Client: The target is bacterial cytidine deaminase: MDNQALIKEAIKAREKAYTPYSKFKVGAALLTKEGKVYHGCNVENAAYSLCNCAERTALFAAYAEGDHEYARLAVVADTPGPCSPCGACRQVISELCPPQMEVIMSNMKGDTQIMTVAELLPGAFNQEDLHG

The starting minibinder is: GPLTREERRRDLAARLRLAEEILEEQRRYSYYGFGSYHAYSFYYIARELAEDPATTPEERRRLLALLEEAMEEMGPDHPVFELLYNLRREHFQ

The predicted pose of the binder on its target:
């Protein structure tokens, strides 16, 4: 599955977003090393701590199905440039994804940026940083 | 049909609280920079609040403070900064 196909899966996932407060829909598509694709979309809650971003939704769905080896992640939103993950999602990506994995950031206009997990997360928190 | 007065009131309160919490969470992860997701989420929520005539003067005052906080944290080179600047100009004299 090439990058454009994975972006199209992320666009499909974006359509299902629950965003009554912001109306800002984000989609994600996670490709496993076995070739499965997991969809994610953002699901808002009035309490921010219960909001879940598209990237985490896809990662947690894959993890819960027993798929722990990932090849690529695509993220898409209707933004002027490519949509990048928030800090919380970058922390989860750092935890679950290999540093060389590509993250494809795109918008609805075909503008695309590709970074590795390592490039996306300079100075990411680790377990020792969180505990002191 | 259109939202009831009570439903509209609840949605506005939720938006304002959510805008506040986005900025709090962004500060927790600030060394990654102000990411697009948080920046656009905040902007669109702020725009919904600014454009709704039911938003109270107290809520507008609080929203203005949040806009200024967000702009300070983003800095003028952030791609969403100009969107927030324009929103402030258009809805807060």
């Amino acid at each position: 599955m090439d990058n454009q196909a994975l972006i199209k899966e992320a666009i499909k996932a974006r359509e299902k977003a629950y965003t009554p407060y912001s109306k800002f829909k984000v989609g994600a598509a996670l490709l496993t090393k076995e070739g499965k694709v997991y969809h994610g979309c953002n699901v808002e809650n009035a309490a921010y701590s219960l909001c879940n971003c598209a990237e985490r939704t896809a990662l947690f769905a894959a993890y819960a199905e027993g798929d722990h080896e990932y090849a690529r992640l695509a993220v898409v939103a209707d933004t002027p440039g490519p949509c990048s993950p928030c800090g919380a999602c970058r922390q989860v990506i750092s935890e679950l994804c290999p540093p060389q994995m590509e993250v494809i950031m795109s918008n609805m206009k075909g503008d695309t940026q590709i970074m590795t997990v390592a490039e996306l997360l300079p100075g990411a928190f680790n377990q020792e940083d969180l505990h002191g | 049909g259109p939202l009831t007065r009570e439903e509209r009131r609840r949605d506005l309160a939720a938006r304002l609280r959510l805008a506040e919490e986005i900025l709090e969470e962004q500060r927790r992860y600030s060394y990654y920079g102000f990411g697009s997701y948080h920046a656009y989420s905040f902007y669109y929520i702020a725009r919904e609040l600014a454009e709704d005539p039911a938003t109270t003067p107290e809520e507008r005052r609080r929203l203005l403070a949040l806009l200024e906080e967000a702009m300070e944290e983003m800095g003028p080179d952030h791609p969403v900064f100009e969107l927030l600047y324009n929103l402030r100009r258009e809805h807060f004299q």

Consultant: All structures and binding changes here are computational predictions, not experimental observations.

Client: What does the swap E21G do?

Consultant: The binder's Glu21, in helix 1, rests against target Tyr48 and hydrogen-bonds to its backbone. The swap is predicted to improve binding, so this design becomes the template for further swaps. Glycine hardly reaches Tyr48, so contacts don't explain the gain; perhaps glutamate is costly to fit there.

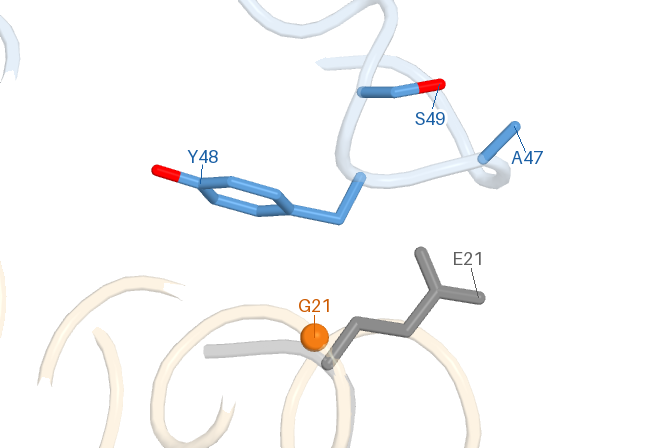
E21G beside target Tyr48, with the old side chain gray, the new one orange and target residues blue. These views use one predicted model apiece and draw its polar contacts as dashes; the text goes by what most predictions agree on, which may be fewer bonds.

Client: And E25R with Y31H?

Consultant: Binder Glu25 lies against target Tyr48, and binder Tyr31 against target Pro122. The pair is predicted to impair binding. Both contacts persist, but Arg25 sits near target Arg56, suggesting charge repulsion.

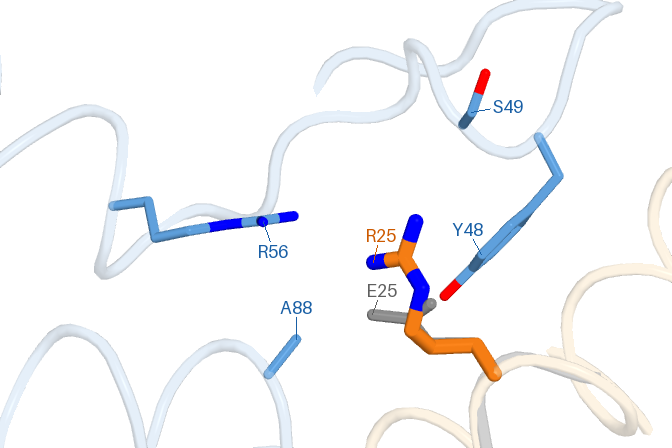
E25R near target Tyr48 and Arg56.

Client: What about L18W, G21I, Y31S and Y40L?

Consultant: Binder Leu18 touches target Tyr21 and Tyr48, while binder Gly21 grazes Tyr48 and Tyr31 meets Pro122. In helix 2, Tyr40 covers target Phe24, Thr79 and Pro80. This design is predicted to impair binding severely. No reliable bound structure emerges, so crowding around Tyr48 is only a guess.

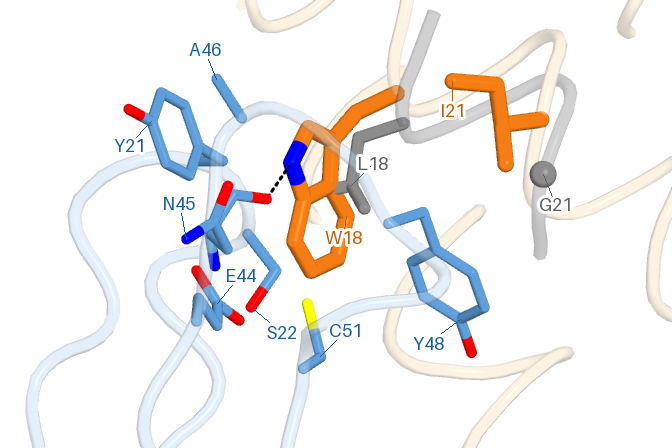
L18W and G21I near target Tyr21 and Tyr48.

Client: How do G35M and Y44K fare?

Consultant: Gly35, in a binder loop, skims target Ser84 and Pro85; binder Tyr44 contacts target Ser22 and Phe24. The prediction is impaired binding. Met35 reaches target Cys86 and Gly87, but Lys44 keeps only Phe24, and binder Ser36 and Tyr37 lose backbone hydrogen bonds to Ser84. Those bonds may depend on glycine's flexibility.

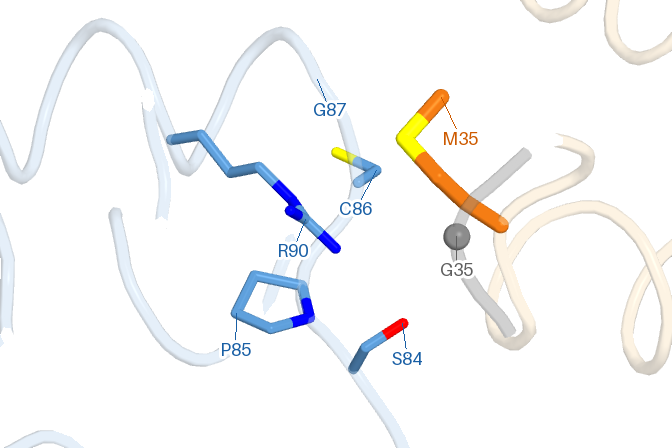
G35M beside target Ser84, Cys86 and Gly87.

Client: What happens with L18V and Y32D?

Consultant: Binder Leu18 spans target Tyr21 and Tyr48. Tyr32, in helix 1, lies against target Gly87, Arg90 and Leu121 and hydrogen-bonds to Gln91. Together the swaps are predicted to impair binding. Val18 keeps both tyrosines, whereas Asp32 has only a salt bridge to Arg90, probably a poor substitute for a ring's packing.

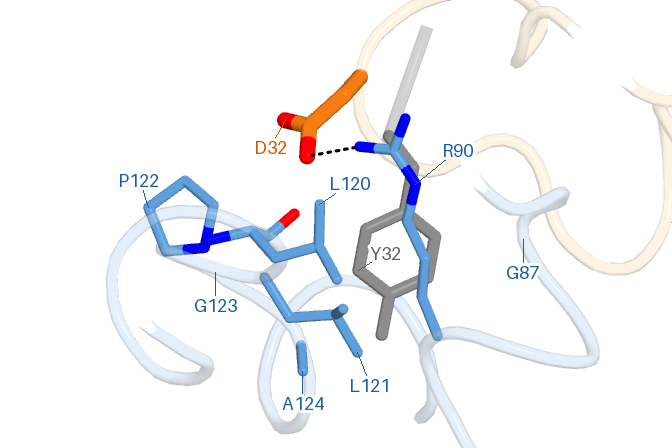
Y32D near target Gly87, Arg90 and Leu121.

Client: And Y85R alone?

Consultant: Binder Tyr85, in helix 4, has no lasting contact with the target. Predicted binding is essentially unchanged, and the template stays. Arginine finds no steady partner either.

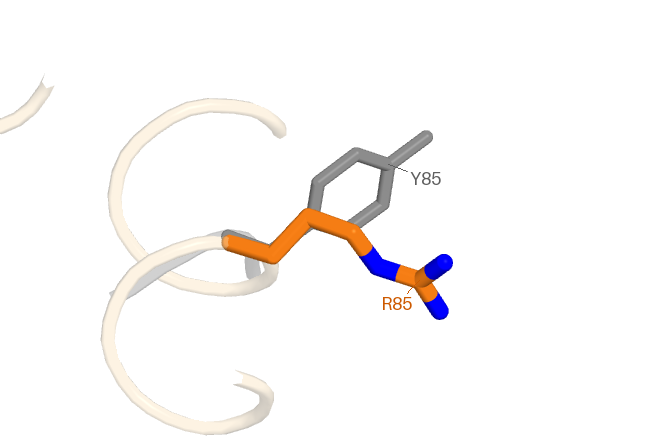
Y85R, with no target residue close enough to draw.

Client: What about G21E, Y32E, Y44R and I45T?

Consultant: Binder Gly21 grazes target Tyr48, Tyr32 covers the target's Arg90 patch, and Tyr44 and Ile45 share target Ser22. These swaps are predicted to impair binding. Glu32 forms a salt bridge with Arg90 and Arg44 bonds to the backbone of target Asp78, but polar links again seem not to repay lost packing.

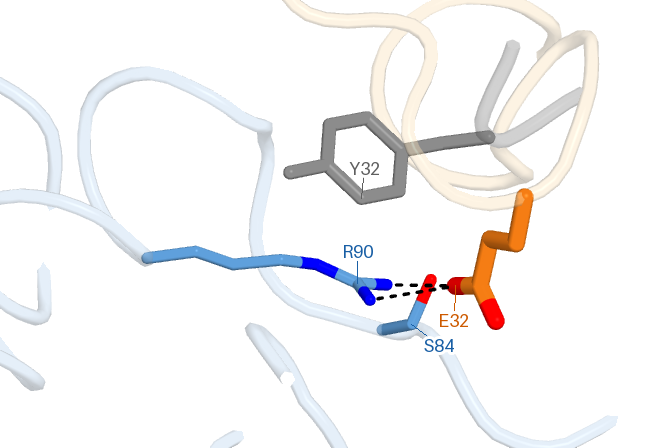
Y32E near target Ser84 and Arg90, with the old binder laid onto the new pose.

Client: How about Y32F, Y37Q, H38A and I45L?

Consultant: Binder Tyr32 hydrogen-bonds to target Gln91, and binder His38 to target Tyr48. Tyr37, in helix 2, nestles among target Phe24, Val26, Asn42, Cys53 and Cys86; binder Ile45 touches target Ser22. The combination is predicted to improve binding, and all four swaps enter the template.

Phe32 preserves the ring's packing and adds target Ala124. Gln37 keeps the backbone bond to target Ser84 and hydrogen-bonds to target Glu55. Ala38 gives up the Tyr48 bond, while Leu45 adds target Tyr21. An amide plausibly suits the acidic Glu55, though no swap can take sole credit.

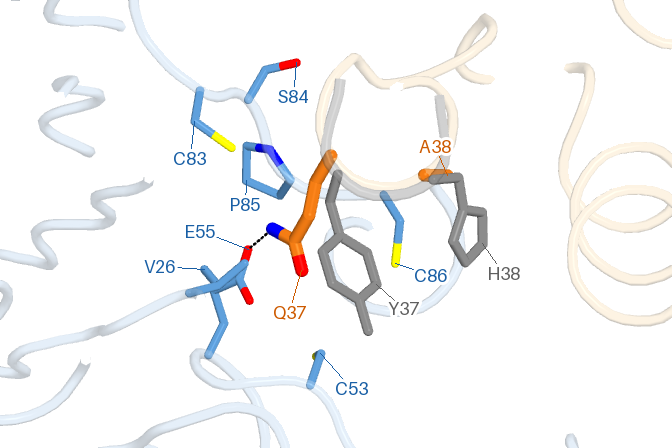
Y37Q and H38A near target Glu55, Ser84 and Cys86.

Client: What does E25Y do?

Consultant: Binder Glu25 now hydrogen-bonds to target Tyr48 and also touches Ala88. Replacing it is predicted to impair binding sharply. Tyrosine retains both neighbors without the bond; its bulk or the missing negative charge may be responsible.

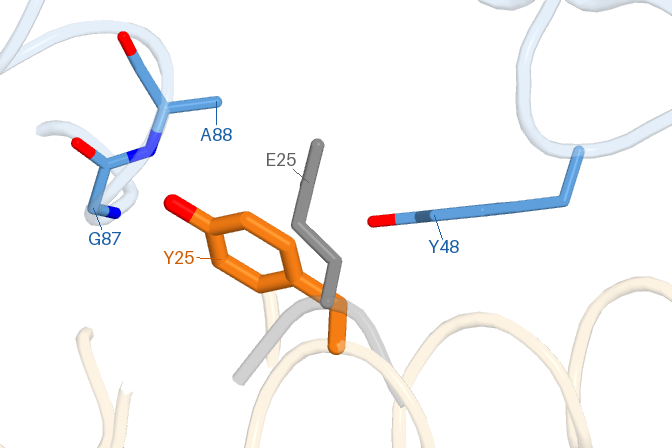
E25Y beside target Tyr48 and Ala88.

Client: And A14R with S41M?

Consultant: Binder Ala14 touches target Tyr21 and Ala46; binder Ser41 skims target Ser22 and Phe24. Binding is predicted to be impaired. Arg14 keeps the same partners, Met41 reaches target Glu44 and Tyr48, and binder Glu25 loses its hydrogen bond. The longer side chains may disturb the fit.

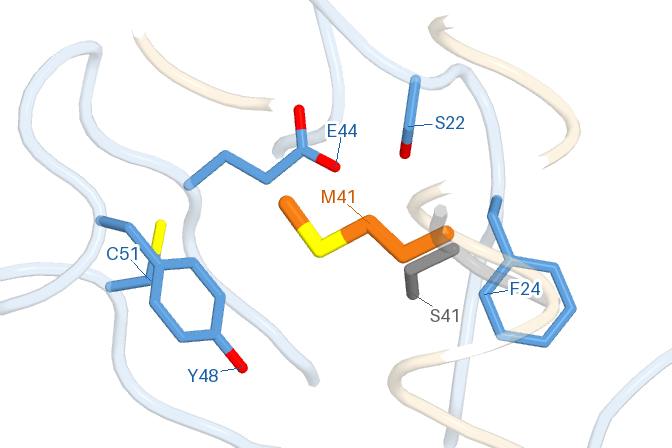
S41M near target Phe24, Glu44 and Tyr48.

Client: What about E25W and Y29L?

Consultant: Binder Glu25 bonds to target Tyr48, and Tyr29, a helical turn along, covers target Gly87, Ala88 and Gln91. The pair is predicted to impair binding greatly. Trp25 merely rests on Tyr48, and binder Leu29 and Phe32 both lose Gln91. Alongside E25Y, this suggests that large rings suit position 25 poorly.

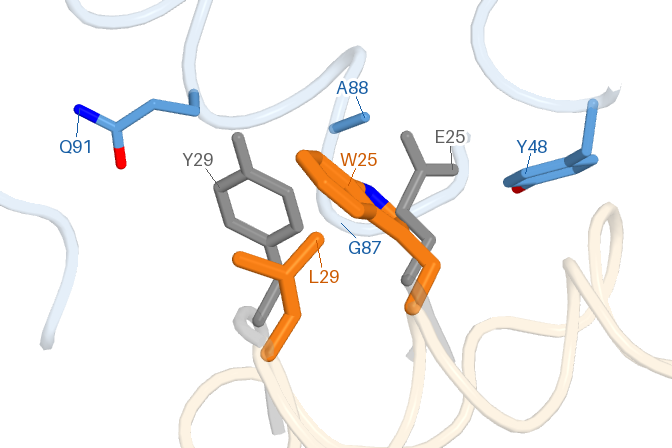
Y29L and E25W near target Tyr48, Ala88 and Gln91.

Client: How does L18F fare?

Consultant: Binder Leu18 sits against target Tyr21 and Tyr48. Predicted binding stays about level, so the template keeps leucine. The ring adds target Ser22, Glu44 and Cys51, but binder Arg15 and Glu25 each lose a hydrogen bond, possibly cancelling the gain.

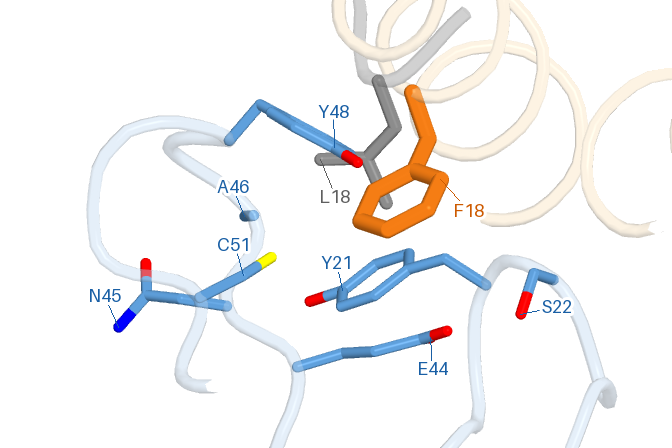
L18F among target Tyr21, Glu44 and Tyr48.

Client: And R17M, L18Y, Y29F and Q37I?

Consultant: Binder Arg17 grazes target Ala46, and Leu18 meets the two target tyrosines. Binder Tyr29 lies by target Ala88, and Gln37 bonds to target Glu55. This set is predicted to impair binding. Met17 has no steady partner, Tyr18 bonds to target Glu44, and Phe29 keeps its contacts. Isoleucine's side chain cannot bond to Glu55, which may contribute.

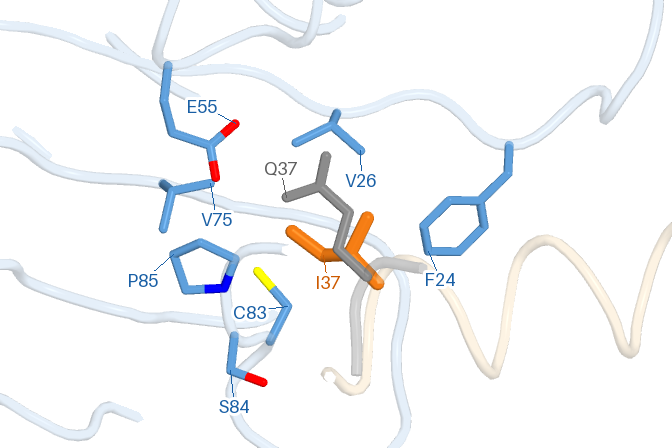
Q37I near target Val26, Glu55 and Ser84.

Client: What about T4S, Y31G, F32E and Q37Y?

Consultant: Binder Thr4 is off the interface, and Tyr31 touches target Gly123 and Ala124. Phe32 covers the target's Arg90 patch, and Gln37 bonds to target Glu55. The design is predicted to impair binding. Tyr37 packs widely, but Gly31 scarcely reaches the target and Glu32 meets only target Pro122. Losing both rings probably matters.

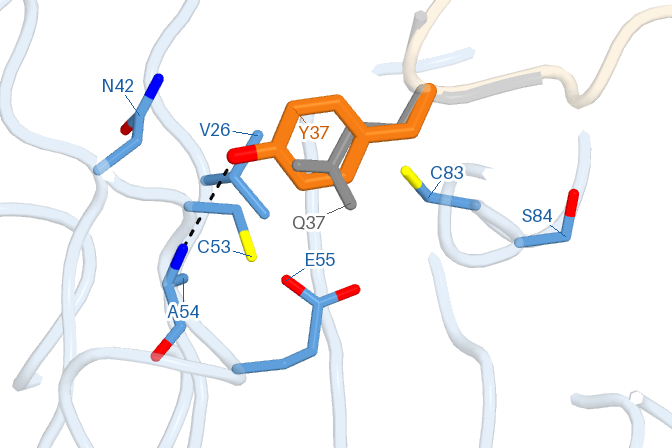
Q37Y among target Val26, Ala54 and Glu55.

Client: What happens with G21N, I22A, E25D and Y29F?

Consultant: Binder Gly21, Ile22 and Glu25 face target Tyr48, while Tyr29 extends to target Gln91. Impaired binding is predicted. Asn21 meets Tyr48, but Ala22 and Asp25 hardly reach it, and Phe29 keeps only target Gly87. The shortened side chains likely loosen helix 1's fit.

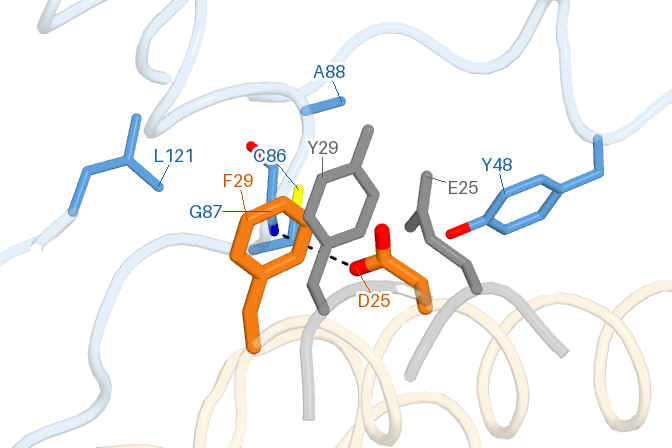
Y29F and E25D near target Tyr48 and Gly87, with the old binder laid onto the new pose.

Client: And L18R, F32Q, Q37N and L45M?

Consultant: Binder Leu18 and Leu45 share target Tyr21, Phe32 covers the target's Arg90 patch, and Gln37 bonds to target Glu55. These are predicted to impair binding heavily. Arg18 gains a salt bridge to target Glu44 and Met45 keeps its contacts. However, Gln32 touches only target Leu121, Asn37 misses Glu55, and binder Glu48 loses its salt bridge to target Lys23. The losses may add up.

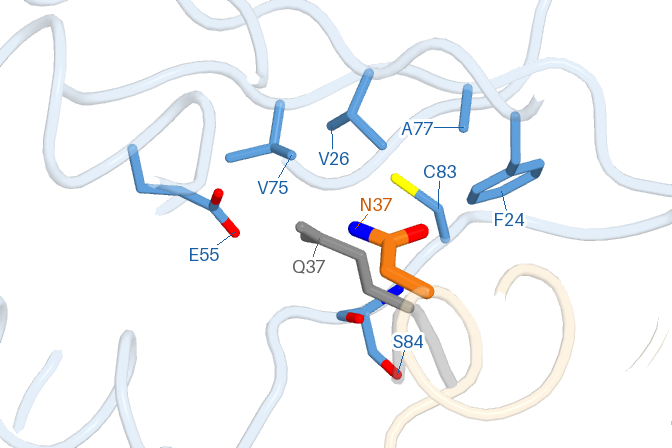
Q37N near target Val26, Glu55 and Ser84.

Client: How about G21E, F32D, Q37Y and L45I?

Consultant: Binder Gly21, Phe32, Gln37 and Leu45 sit by target Tyr48, Arg90, Glu55 and Tyr21, respectively. The swaps are predicted to impair binding severely. Glu21 bonds to the Tyr48 backbone, but Asp32 has only an Arg90 salt bridge, Tyr37 loses Glu55, and Ile45 loses Tyr21. Reversing earlier swaps probably compounds the loss of the ring at 32.

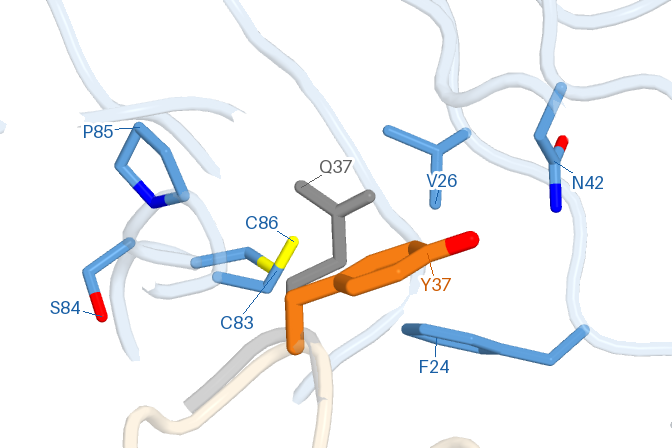
Q37Y near target Phe24, Val26 and Cys86.

Client: What do L18H and Q26E do?

Consultant: Binder Leu18 touches target Tyr21 and Tyr48; Gln26, also in helix 1, has no steady partner. The pair is predicted to improve binding and joins the template. His18 keeps both tyrosines and hydrogen-bonds to target Glu44. Glu26 touches target Cys86, bonds to the Gly87 backbone and forms a salt bridge with Arg90. Either swap may help, as both add polar links while Phe32 stays in place.

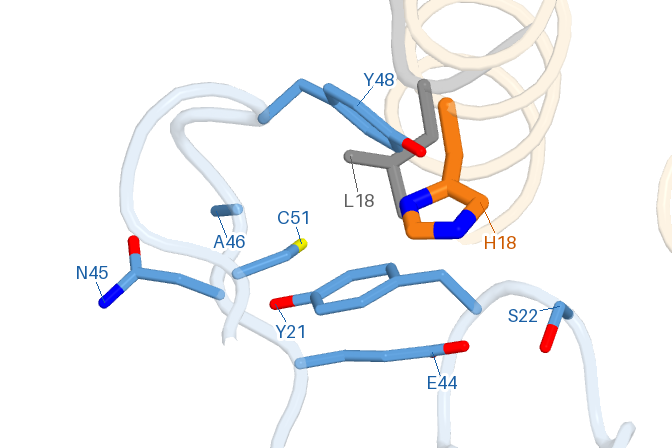
L18H among target Tyr21, Glu44 and Tyr48.

Client: And A14I with D77S?

Consultant: Binder Ala14 touches target Tyr21, while Asp77, in a binder loop, makes no lasting contact. Predicted binding barely moves, so the template stands. Ile14 adds target Ala46, and nearby gains and losses may balance.

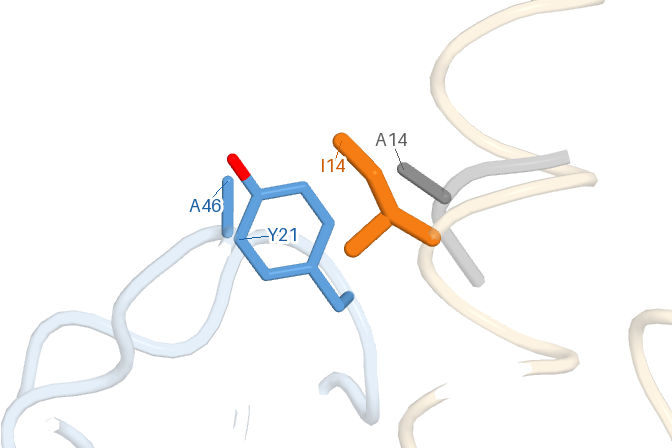
A14I beside target Tyr21 and Ala46.

Client: Which design is best overall?

Consultant: The one carrying L18H, E21G, Q26E, Y32F, Y37Q, H38A and I45L, which is predicted to improve binding greatly over the start: GPLTREERRRDLAARLRHAEGILEEERRYSYFGFGSQAAYSFYYLARELAEDPATTPEERRRLLALLEEAMEEMGPDHPVFELLYNLRREHFQ

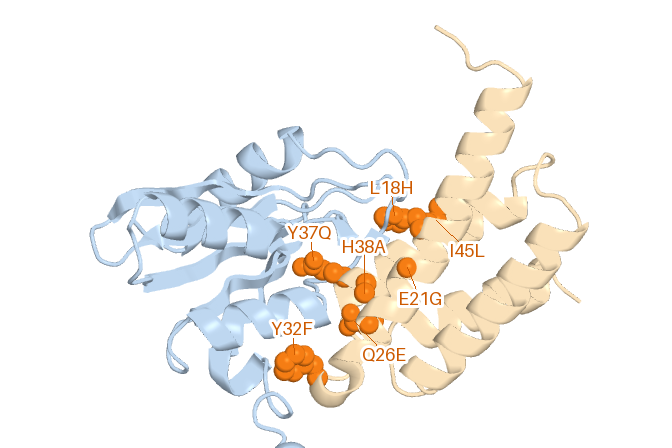
The final complex, with the target pale blue, the binder pale orange and side chains that differ from the start as orange spheres.

Client: So what does this target want from a binder?

Consultant: In binder helix 1, the predictions favor glycine at 21 and glutamate at 25, with Ile22, facing target Tyr48. They favor an aromatic ring at 32 against target Gly87, Arg90 and Leu121, with binder Tyr29 nearby. Histidine at 18 and glutamate at 26 are favored as a pair, serving target Glu44 and Arg90, while binder Ala14 and Arg15 rest on target Tyr21.

In helix 2, the favored design has Ser36 and the backbone of 37 bonded to target Ser84, with Gln37 reaching target Glu55. Binder Tyr40 and Tyr44 cover target Phe24, and binder Glu48 pairs with target Lys23.

The predictions disfavor large rings or arginine at 25, acids or glutamine at 32, and methionine at 35 or 41. Glycine at 21 and avoiding tyrosine at 25 rest on single swaps; the other preferences are less certain.